Working through substitutions in a nanobody against a Treponema NUDIX domain protein

The target is a NUDIX domain-containing protein from Treponema, and the binder is a nanobody (VHH), numbered sequentially along the chain shown.

Target sequence: MRKYKGAGIALFQKQDNDYTILLGKRTIKPNKGKWSIPGGGFEKTDNSLFETAIRELREETGINLSNSVNEKKAIICSFHYPCFEWKTFMFEVASDFHVPERFCYEFSEIKFISLKDIHQYKLAFGVRKEIKKFLIQLYVE
Starting nanobody: QVQLQESGGGLVQAGGSLRLSCAASGNILDDNIMGWYRQAPGKEREFVAAIDSEGDTIYADSVKGRFTISRDNAKNTVYLQMNSLKPEDTAVYYCASLMTGYWGQGTQVTVSS

This is the structural model for those sequences.
């Protein structure tokens, strides 16, 4: 049986000494009604999981990062289970970064959510691990 | 304003042990991630260990099996137990509150060969 492979991008932004993370409230399964990072499954046209992550971010949010980020500088959060492989590539964006206005069937709402408020949201599996890993690496010089 | 104060550093021979403490003012441990970082002269600051409010821990590969991070919520204190110390563990050790960005002033640990 073929193993599922997928990838996503977590964007963090610093606002007034607080970090925020870009999440979307899902309208479809899995995780309907929960907040997740943008992402999706590997397709034959993708040459890597990073290309999957960039493509899915663009498709789901309208954000085009292909010339704005360096994969080698990403903080990577990996998830491995039987028949399942996933990588989340994590980046910080400038404080004036804006999400394009878009219509996306997979999310009813997409916004930057303050990490101080994150406990108020129903999070998809893996989001807490992603936040933890980002914060740990943030303070490495 | 939250303050973090490290203690317990010092000079120790290779193979020895030290226990560092990080006392926090205020109730900073709730819904927070507390961490230890270290920096040797002329080197970049590196991650050592972290513990979240639920007690889950993460360690740098270089210290796994030798160092243990723990917390005592009643005393508002985080600890780093350092065993089997090596000369490369020599550094200033900093306590940090990761969700808020507050840092202690650091405590020197020197491991002689």
């Amino acid at each position: 049986m073929r193993k599922y492979k997928g990838a996503g991008i977590a964007l963090f932004q610093k606002q007034d000494n607080d970090y925020t993370i870009l999440l979307g409230k899902r309208t479809i399964k899995p995780n309907k009604g929960k907040w997740s990072i943008p992402g999706g499954g590997f397709e034959k046209t993708d040459n890597s999981l990073f290309e999957t992550a960039i493509r899915e971010l663009r498709e789901e949010t309208g954000i085009n990062l292909s010339n704005s980020v360096n994969e080698k500088k990403a903080i990577i959060c990996s998830f491995h289970y039987p028949c399942f492989e996933w990588k989340t590539f994590m980046f910080e964006v400038a404080s004036d970064f804006h999400v394009p206005e878009r219509f996306c069937y997979e999310f009813s709402e997409i916004k930057f959510i303050s990490l101080k408020d994150i406990h108020q949201y129903k999070l998809a599996f893996g989001v807490r691990k992603e936040i933890k890993k980002f914060l740990i690496q943030l303070y490495v010089e | 304003q939250v303050q973090l104060q490290e203690s317990g550093g010092g000079l120790v021979q290779a193979g020895g042990s030290l226990r560092l403490s990080c006392a926090a003012s205020g109730n900073i441990l709730d819904d927070n991630i507390m961490g230890w970082y270290r920096q040797a002269p002329g080197k970049e600051r590196e991650f050592v260990a972290a513990i979240d409010s639920e007690g889950d821990t993460i360690y740098a590969d270089s210290v796994k099996g030798r160092f243990t991070i723990s917390r005592d919520n009643a005393k508002n204190t985080v600890y780093l137990q350092m065993n089997s110390l090596k000369p490369e563990d020599t550094a200033v050790y900093y306590c940090a509150s990761l969700m808020t960005g507050y840092w202690g002033q650091g405590t020197q640990v020197t491991v002689s060969s």

Everything below, structures and outcomes alike, was computed by a structure prediction model, and none of it has been tested at the bench.

The first step combined A50->T/S97->R/L98->D/G101->S. In the parent, A50 in CDR2 sat against the target's I136. L98 in CDR3 was buried among L135, I136 and Y139 and also made a backbone H-bond to Y139, while S97 and G101 only grazed Y139. Introducing A50->T/S97->R/L98->D/G101->S was predicted to lower binding to the target sharply, so the parent stayed as it was. The model could not settle on a placement for the variant, which leaves no new contacts to read. A likely contributor is L98->D, which puts a negative charge where a greasy side chain had been among greasy neighbors, but the four changes were never separated.

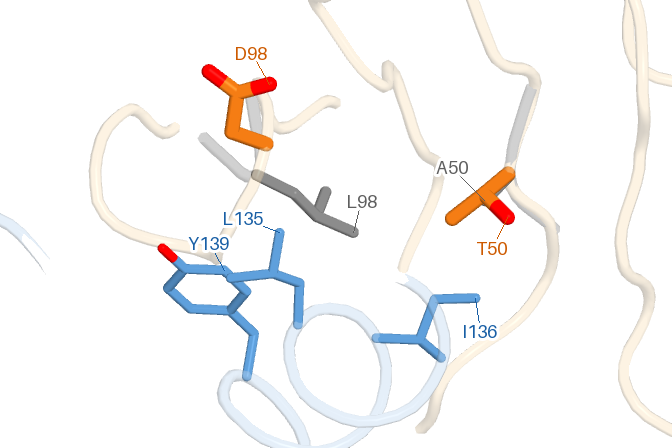
Substitutions L98->D and A50->T near target residues L135, I136 and Y139, with the old side chains gray, the new ones orange and the target's residues blue; the variant is laid onto the earlier pose. These views use one predicted model apiece and draw its polar contacts as dashes; the description keeps to bonds found in a majority of the models.

The second step was a single substitution, I28->S, in CDR1. I28 had no lasting contact with the target. According to the prediction, the I28->S variant bound the target about as well as the parent, and it was not carried forward. S28 made no lasting contact either, which fits a position away from the interface, where trading a greasy side chain for a small polar one costs little.

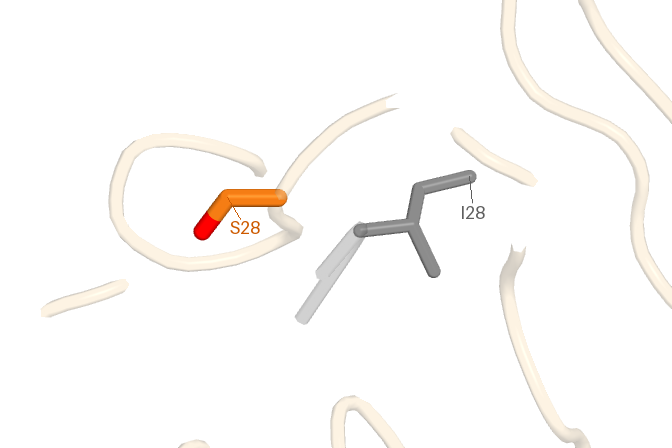
Substitution I28->S, with no target residue close enough to be drawn.

The third step took the same parent and made D52->E/L98->K/M99->L. D52 in CDR2 formed a salt bridge with the target's K132. L98 held its greasy spot by L135, I136 and Y139, and M99, next to it in CDR3, packed against L115 and L135. Entry note: the D52->E/L98->K/M99->L variant of this binder was predicted to bind the target far less tightly than the parent, which was kept. Again no reliable placement came out. The probable weak point is L98->K, a charged side chain in a greasy pocket, since the other two changes are mild in character; that remains a guess.

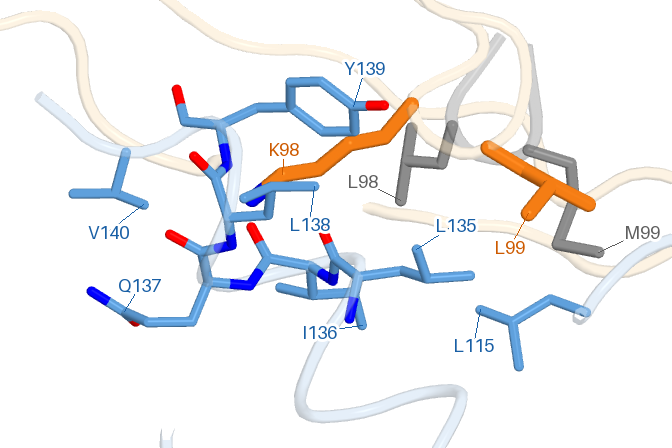
Substitutions L98->K and M99->L near target residues L115, L135, I136 and Y139, with the variant laid onto the earlier pose.

The fourth step changed one CDR1 residue, D31->N. D31 had no steady contact with the target. Introducing D31->N was predicted to raise binding to the target, and the variant became the new parent. N31 now rested against the target's H119, while an H-bond from the binder's Q39 to the target's E141 disappeared. The swap removes a negative charge at nearly the same size, and the new contact with H119 is the likeliest source of the gain.

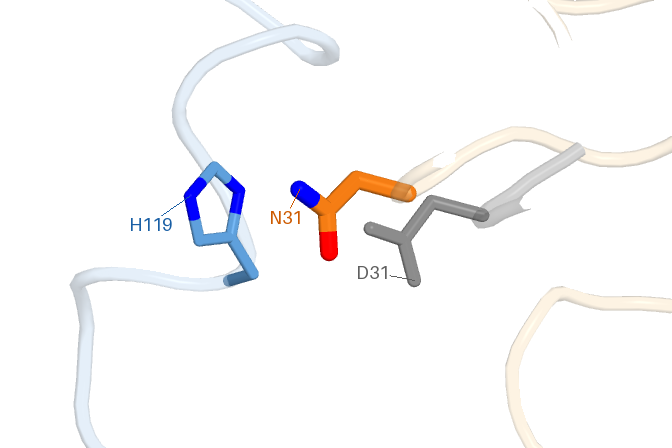
Substitution D31->N beside target residue H119.

The fifth step, built on N31, was I28->S/I33->L/M99->F/T100->S. I28 still touched nothing, I33 in CDR1 packed on K132, M99 packed on L115 and L135, and T100 in CDR3 only brushed N17 and Y139. According to the prediction, the I28->S/I33->L/M99->F/T100->S variant bound the target better than the parent, and all four changes were carried forward. L33 reached L135 as well as K132. F99 kept both leucine contacts and gained a backbone-to-backbone H-bond with Y19. S100 made a backbone H-bond to N17 and further H-bonds to D18 and K116. A larger aromatic side chain at 99 suits the greasy L115 and L135 surface, and a small polar one at 100 suits its polar surroundings, though the credit can't be divided. I28->S had been neutral when tried alone.

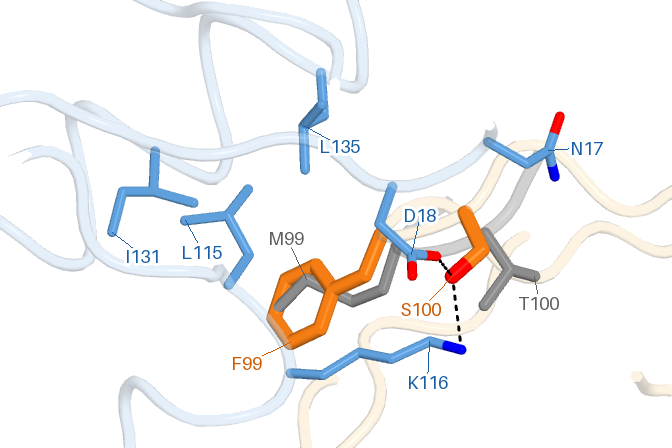
Substitutions M99->F and T100->S near target residues N17, D18, L115, K116 and L135.

The sixth step combined N31->L/L98->T/S100->N/G101->E. N31 lay against H119, L98 was in its greasy site, S100 held its H-bonds to N17, D18 and K116, and G101 made a backbone H-bond to Y139. Entry note: the N31->L/L98->T/S100->N/G101->E variant of this binder was predicted to bind the target much less tightly than the parent, so the parent was retained. No trustworthy pose was found. Replacing L98 with a smaller, more polar side chain probably weakened the greasy contact, but any of the other three could share the blame.

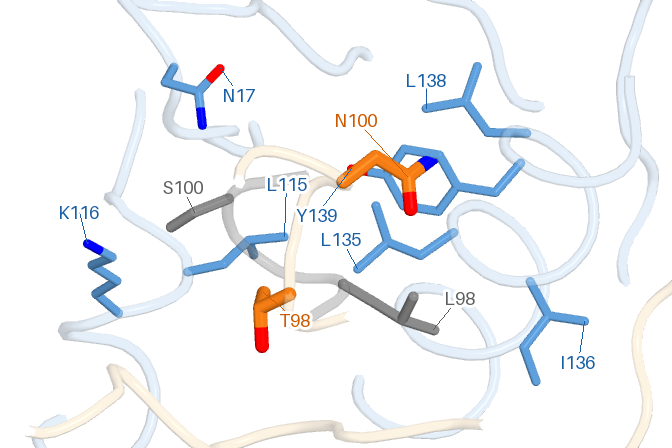
Substitutions S100->N and L98->T near target residues N17, K116, L135, I136 and Y139, with the variant laid onto the earlier pose.

The seventh step was S53->G/I58->D/S100->T. S53 in CDR2 had no steady contact, I58 in CDR2 packed on K132 and I136, and S100 carried the H-bonds just described. Introducing S53->G/I58->D/S100->T was predicted to leave binding to the target essentially intact, and the parent did not change. D58 kept its contact with I136 and formed a salt bridge with K132, while T100 lost the H-bonds and merely packed on K116. The opposite charge facing K132 may have offset what was lost at 100.

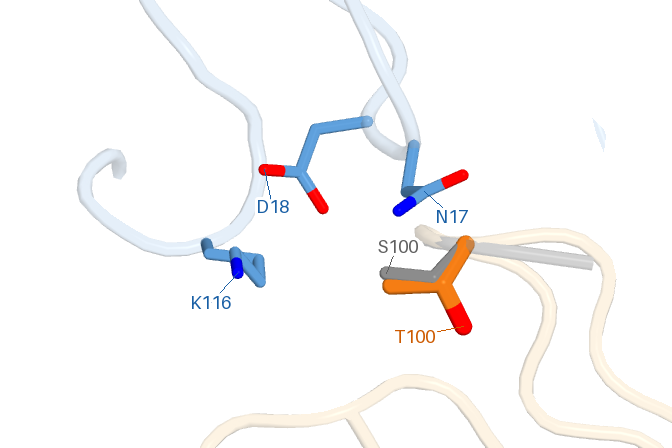
Substitution S100->T near target residues N17, D18 and K116.

The eighth step made L33->P/D56->Y/F99->S/S100->G. L33 packed on K132 and L135, D56 in CDR2 scarcely met K132, F99 filled the space by L115 and L135, and S100 had its H-bonds. According to the prediction, the L33->P/D56->Y/F99->S/S100->G variant bound the target far worse than the parent, which stayed in place. The model gave no dependable position for it. F99->S strips out a large greasy side chain and S100->G removes a polar one, so both losses plausibly hurt, without proof of which mattered more.

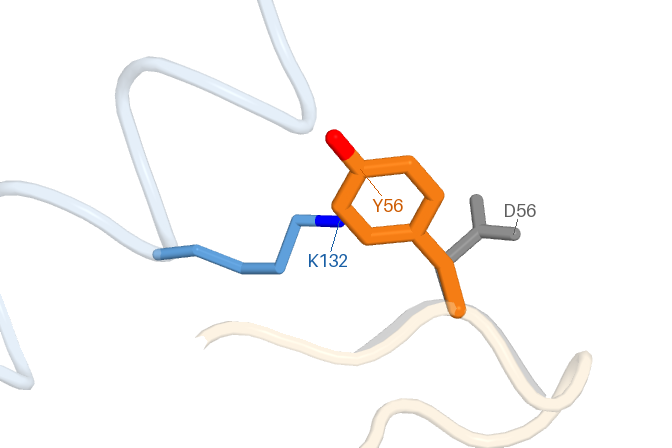
Substitution D56->Y near target residue K132, with the variant laid onto the earlier pose.

The ninth step was N31->H/A50->I/S100->Q. N31 sat on H119, A50 on I136, and S100 was H-bonded to N17, D18 and K116. Entry note: the N31->H/A50->I/S100->Q variant of this binder was predicted to bind the target more tightly than the parent, and it replaced it. H31 kept the H119 contact, I50 covered both K132 and I136, and Q100 packed on N17 and D18 with an H-bond to D18. There were losses too: L33 no longer packed firmly on K132 or L135, and a salt bridge between the binder's E54 and the target's R128 was gone. The bigger greasy side chain at 50 probably helped by covering more of I136, but the three changes came as a set.

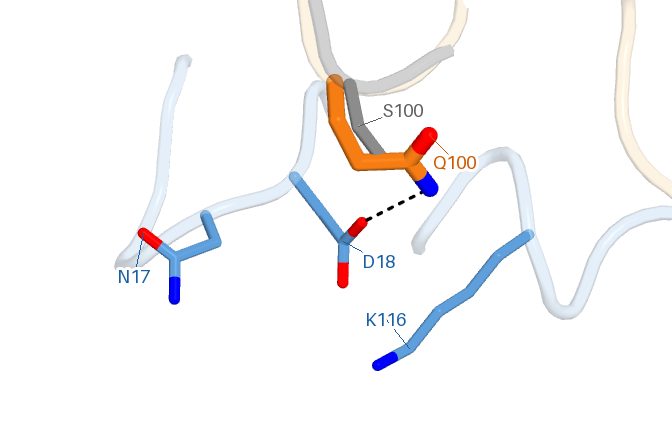
Substitution S100->Q near target residues N17, D18 and K116.

The tenth step tested D52->R alone. D52 packed on K132 and formed a salt bridge with it. Introducing D52->R was predicted to lower binding to the target drastically, and the parent was unchanged. No firm pose emerged. The simple reading is charge: a positive side chain now faces a positive lysine.

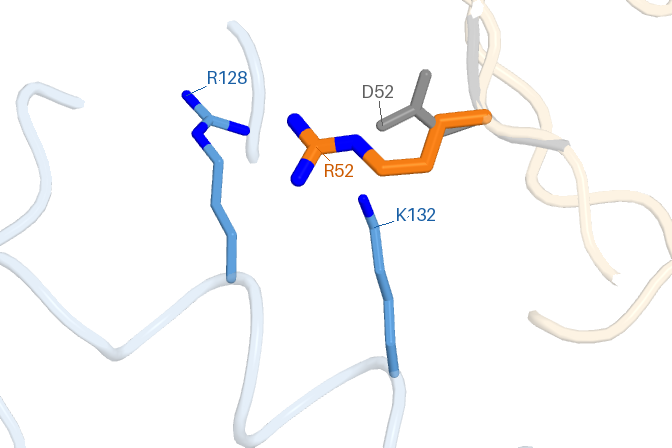
Substitution D52->R near target residues R128 and K132, with the variant laid onto the earlier pose.

The eleventh step was I50->L, again alone, at the CDR2 position that touched K132 and I136. According to the prediction, the I50->L variant bound the target no differently from the parent, which was kept. L50 held on to I136 but not K132, while L33 regained its contact with K132. The two side chains are equally greasy and equal in size, which fits the tie.

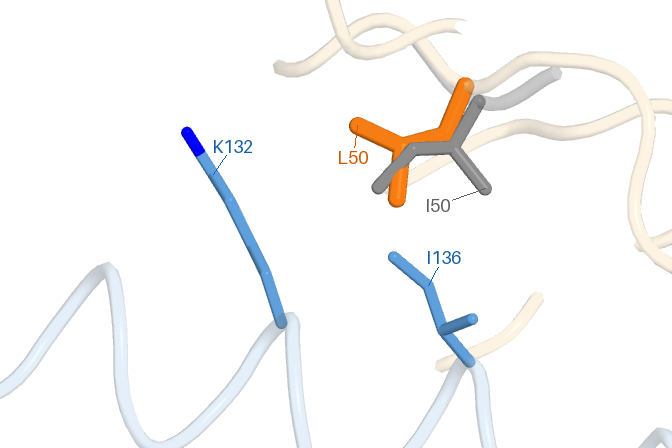
Substitution I50->L near target residues K132 and I136.

The twelfth step returned to the K132 salt bridge with D52->S. Entry note: the D52->S variant of this binder was predicted to bind the target far less tightly than the parent, so nothing was carried forward. The pose was too uncertain to interpret. Serine is polar but uncharged, so it can't replace the salt bridge.

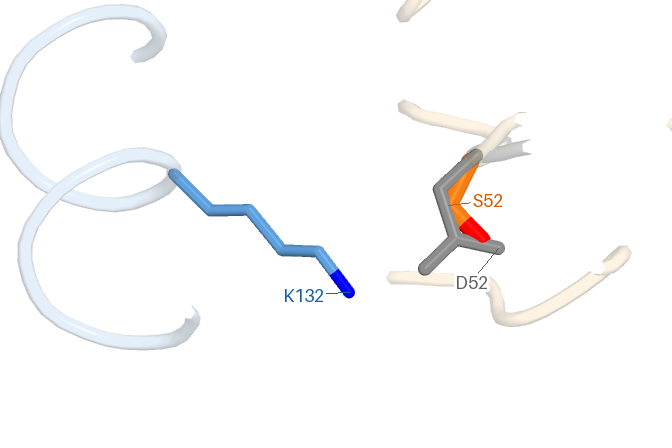
Substitution D52->S near target residue K132, with the variant laid onto the earlier pose.

The thirteenth step put a longer polar side chain at the same place, D52->Q, with the same K132 contacts at stake. Introducing D52->Q was predicted to lower binding to the target severely, and the parent stood. Here too the model offered no clear placement. Glutamine has reach but no charge, which points to the negative charge as the feature that counts.

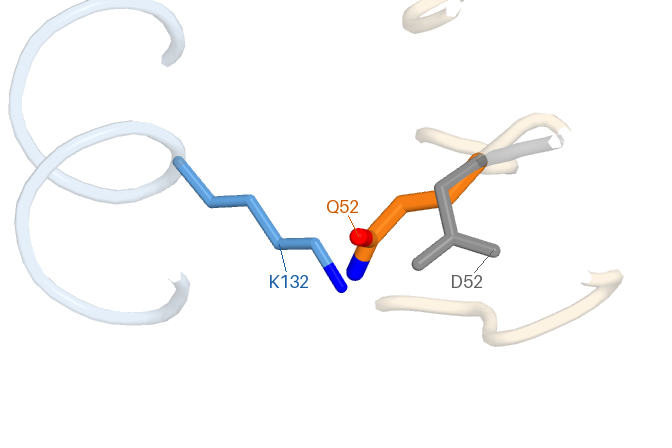
Substitution D52->Q near target residue K132, with the variant laid onto the earlier pose.

The fourteenth step changed three CDR3 residues, L98->I/Q100->Y/Y102->S. L98 packed on L135 and Y139 with its backbone H-bond to Y139, Q100 engaged N17 and D18, and Y102 packed on N17. According to the prediction, the L98->I/Q100->Y/Y102->S variant bound the target much worse than the parent, which remained. With no settled pose, the cause is open; losing the aromatic ring of Y102 and the polar group of Q100 are both reasonable suspects.

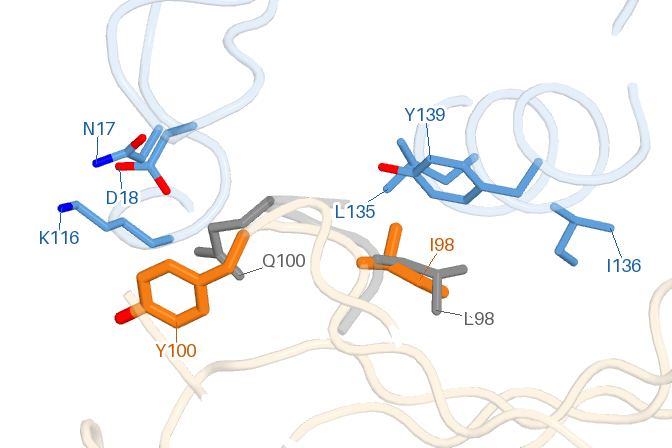
Substitutions L98->I and Q100->Y near target residues N17, D18, L135 and Y139, with the variant laid onto the earlier pose.

The fifteenth step was D52->E/I58->G/L98->I/Q100->M. D52 held K132, I58 packed on K132 and I136, L98 lay on L135 and Y139, and Q100 was at N17 and D18. Entry note: the D52->E/I58->G/L98->I/Q100->M variant of this binder was predicted to bind the target far less tightly than the parent, and the parent was kept. Its placement was unresolved. I58->G removes a whole greasy side chain, and Q100->M swaps a polar one for a greasy one beside D18, so either may have contributed.

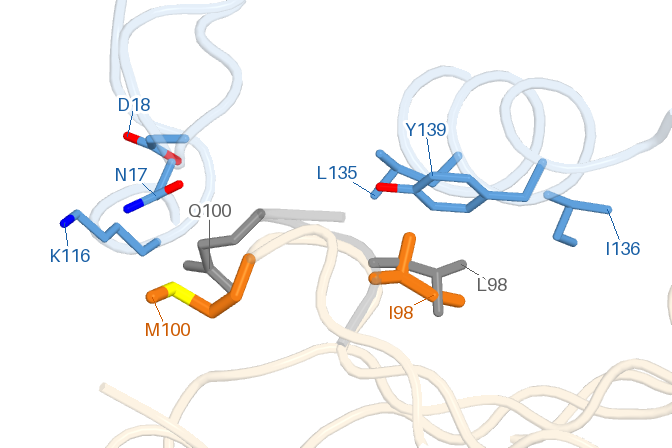
Substitutions L98->I and Q100->M near target residues N17, D18, L135 and Y139.

The sixteenth step made L33->M/D52->E/F99->Y/G101->Y. L33 barely met K132 and L135, D52 had its salt bridge, F99 packed on L115, K116 and L135 with its backbone H-bond to Y19, and G101 made a backbone H-bond to Y139. Introducing L33->M/D52->E/F99->Y/G101->Y was predicted to lower binding to the target greatly, so the parent was not replaced. Yet this variant did have a readable pose. E52 kept the salt bridge, Y99 kept every contact of F99, M33 packed on K132, and Y101 added contacts with Y19, L138 and Y139 and an H-bond to E141. The contacts don't explain the drop.

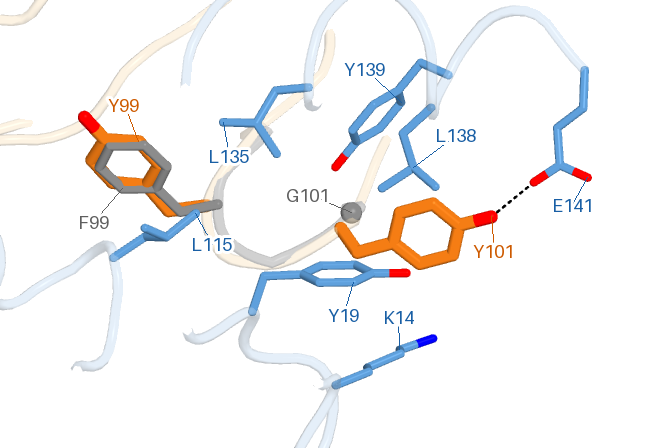
Substitutions F99->Y and G101->Y near target residues Y19, L115, L135, L138, Y139 and E141.

The seventeenth step was I50->V/I58->F/Q100->N. I50 and I58 both packed on K132 and I136, and Q100 packed on N17 and D18 with an H-bond to D18. According to the prediction, the I50->V/I58->F/Q100->N variant bound the target worse than the parent, which was left unchanged. V50 and F58 touched only I136, and N100 touched only D18, without the H-bond. L33 packed on K132 and L135 again and L98 regained I136, but F99 lost K116. The shorter side chains at 50 and 100 probably reach less of the target.

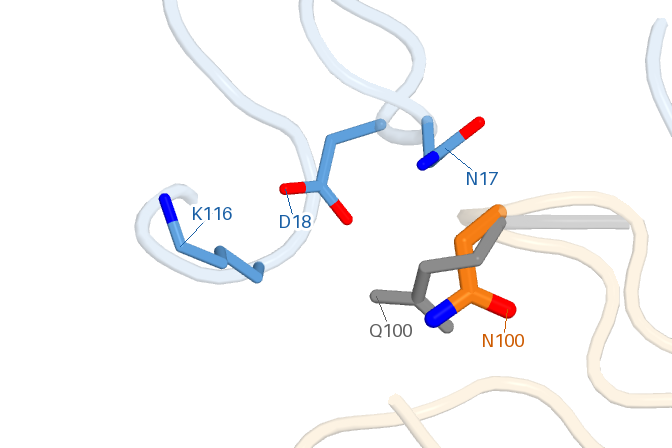
Substitution Q100->N near target residues N17, D18 and K116.

That was the last step, so the best design overall is the variant from step nine. It carries I28->S, D31->H, I33->L, A50->I, M99->F and T100->Q relative to the starting nanobody, and was predicted to bind far better than it.

Final nanobody: QVQLQESGGGLVQAGGSLRLSCAASGNSLDHNLMGWYRQAPGKEREFVAIIDSEGDTIYADSVKGRFTISRDNAKNTVYLQMNSLKPEDTAVYYCASLFQGYWGQGTQVTVSS

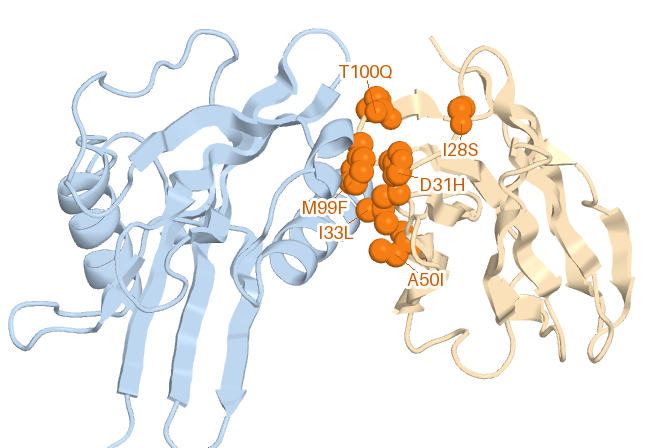
The whole final complex, target pale blue and binder pale orange, with the side chains that differ from the start shown as orange spheres.

What do the predictions favor against this target? The clearest lesson is at 52, which wants a negative charge facing the target's K132: R, S and Q each failed alone. E kept the salt bridge in the one pose that could be read, but it was only tried in losing combinations, so its own effect is unknown. Position 50 wants a greasy side chain over I136, with I and L equivalent. At 31, N beat D on its own, and H came in with a winning set; both touch H119.

The rest is less certain because changes came together. Position 98 is best left as L: D, K, T and I all appeared only in variants that fell far behind. Position 99 seems to favor F against L115 and L135, and 100 a polar side chain near N17 and D18, with Q in the best design. At 58, I is the safe choice, though D was tolerated in one set. G101 and Y102 are also best left alone, since every variant that changed them lost badly. Y37, R45, F47 and W103 contact the L135 to Y139 stretch in the final model and were never varied, so keeping them is the cautious choice. Above all, avoid losing the negative charge at 52, and be wary of putting charge into the greasy site around 98.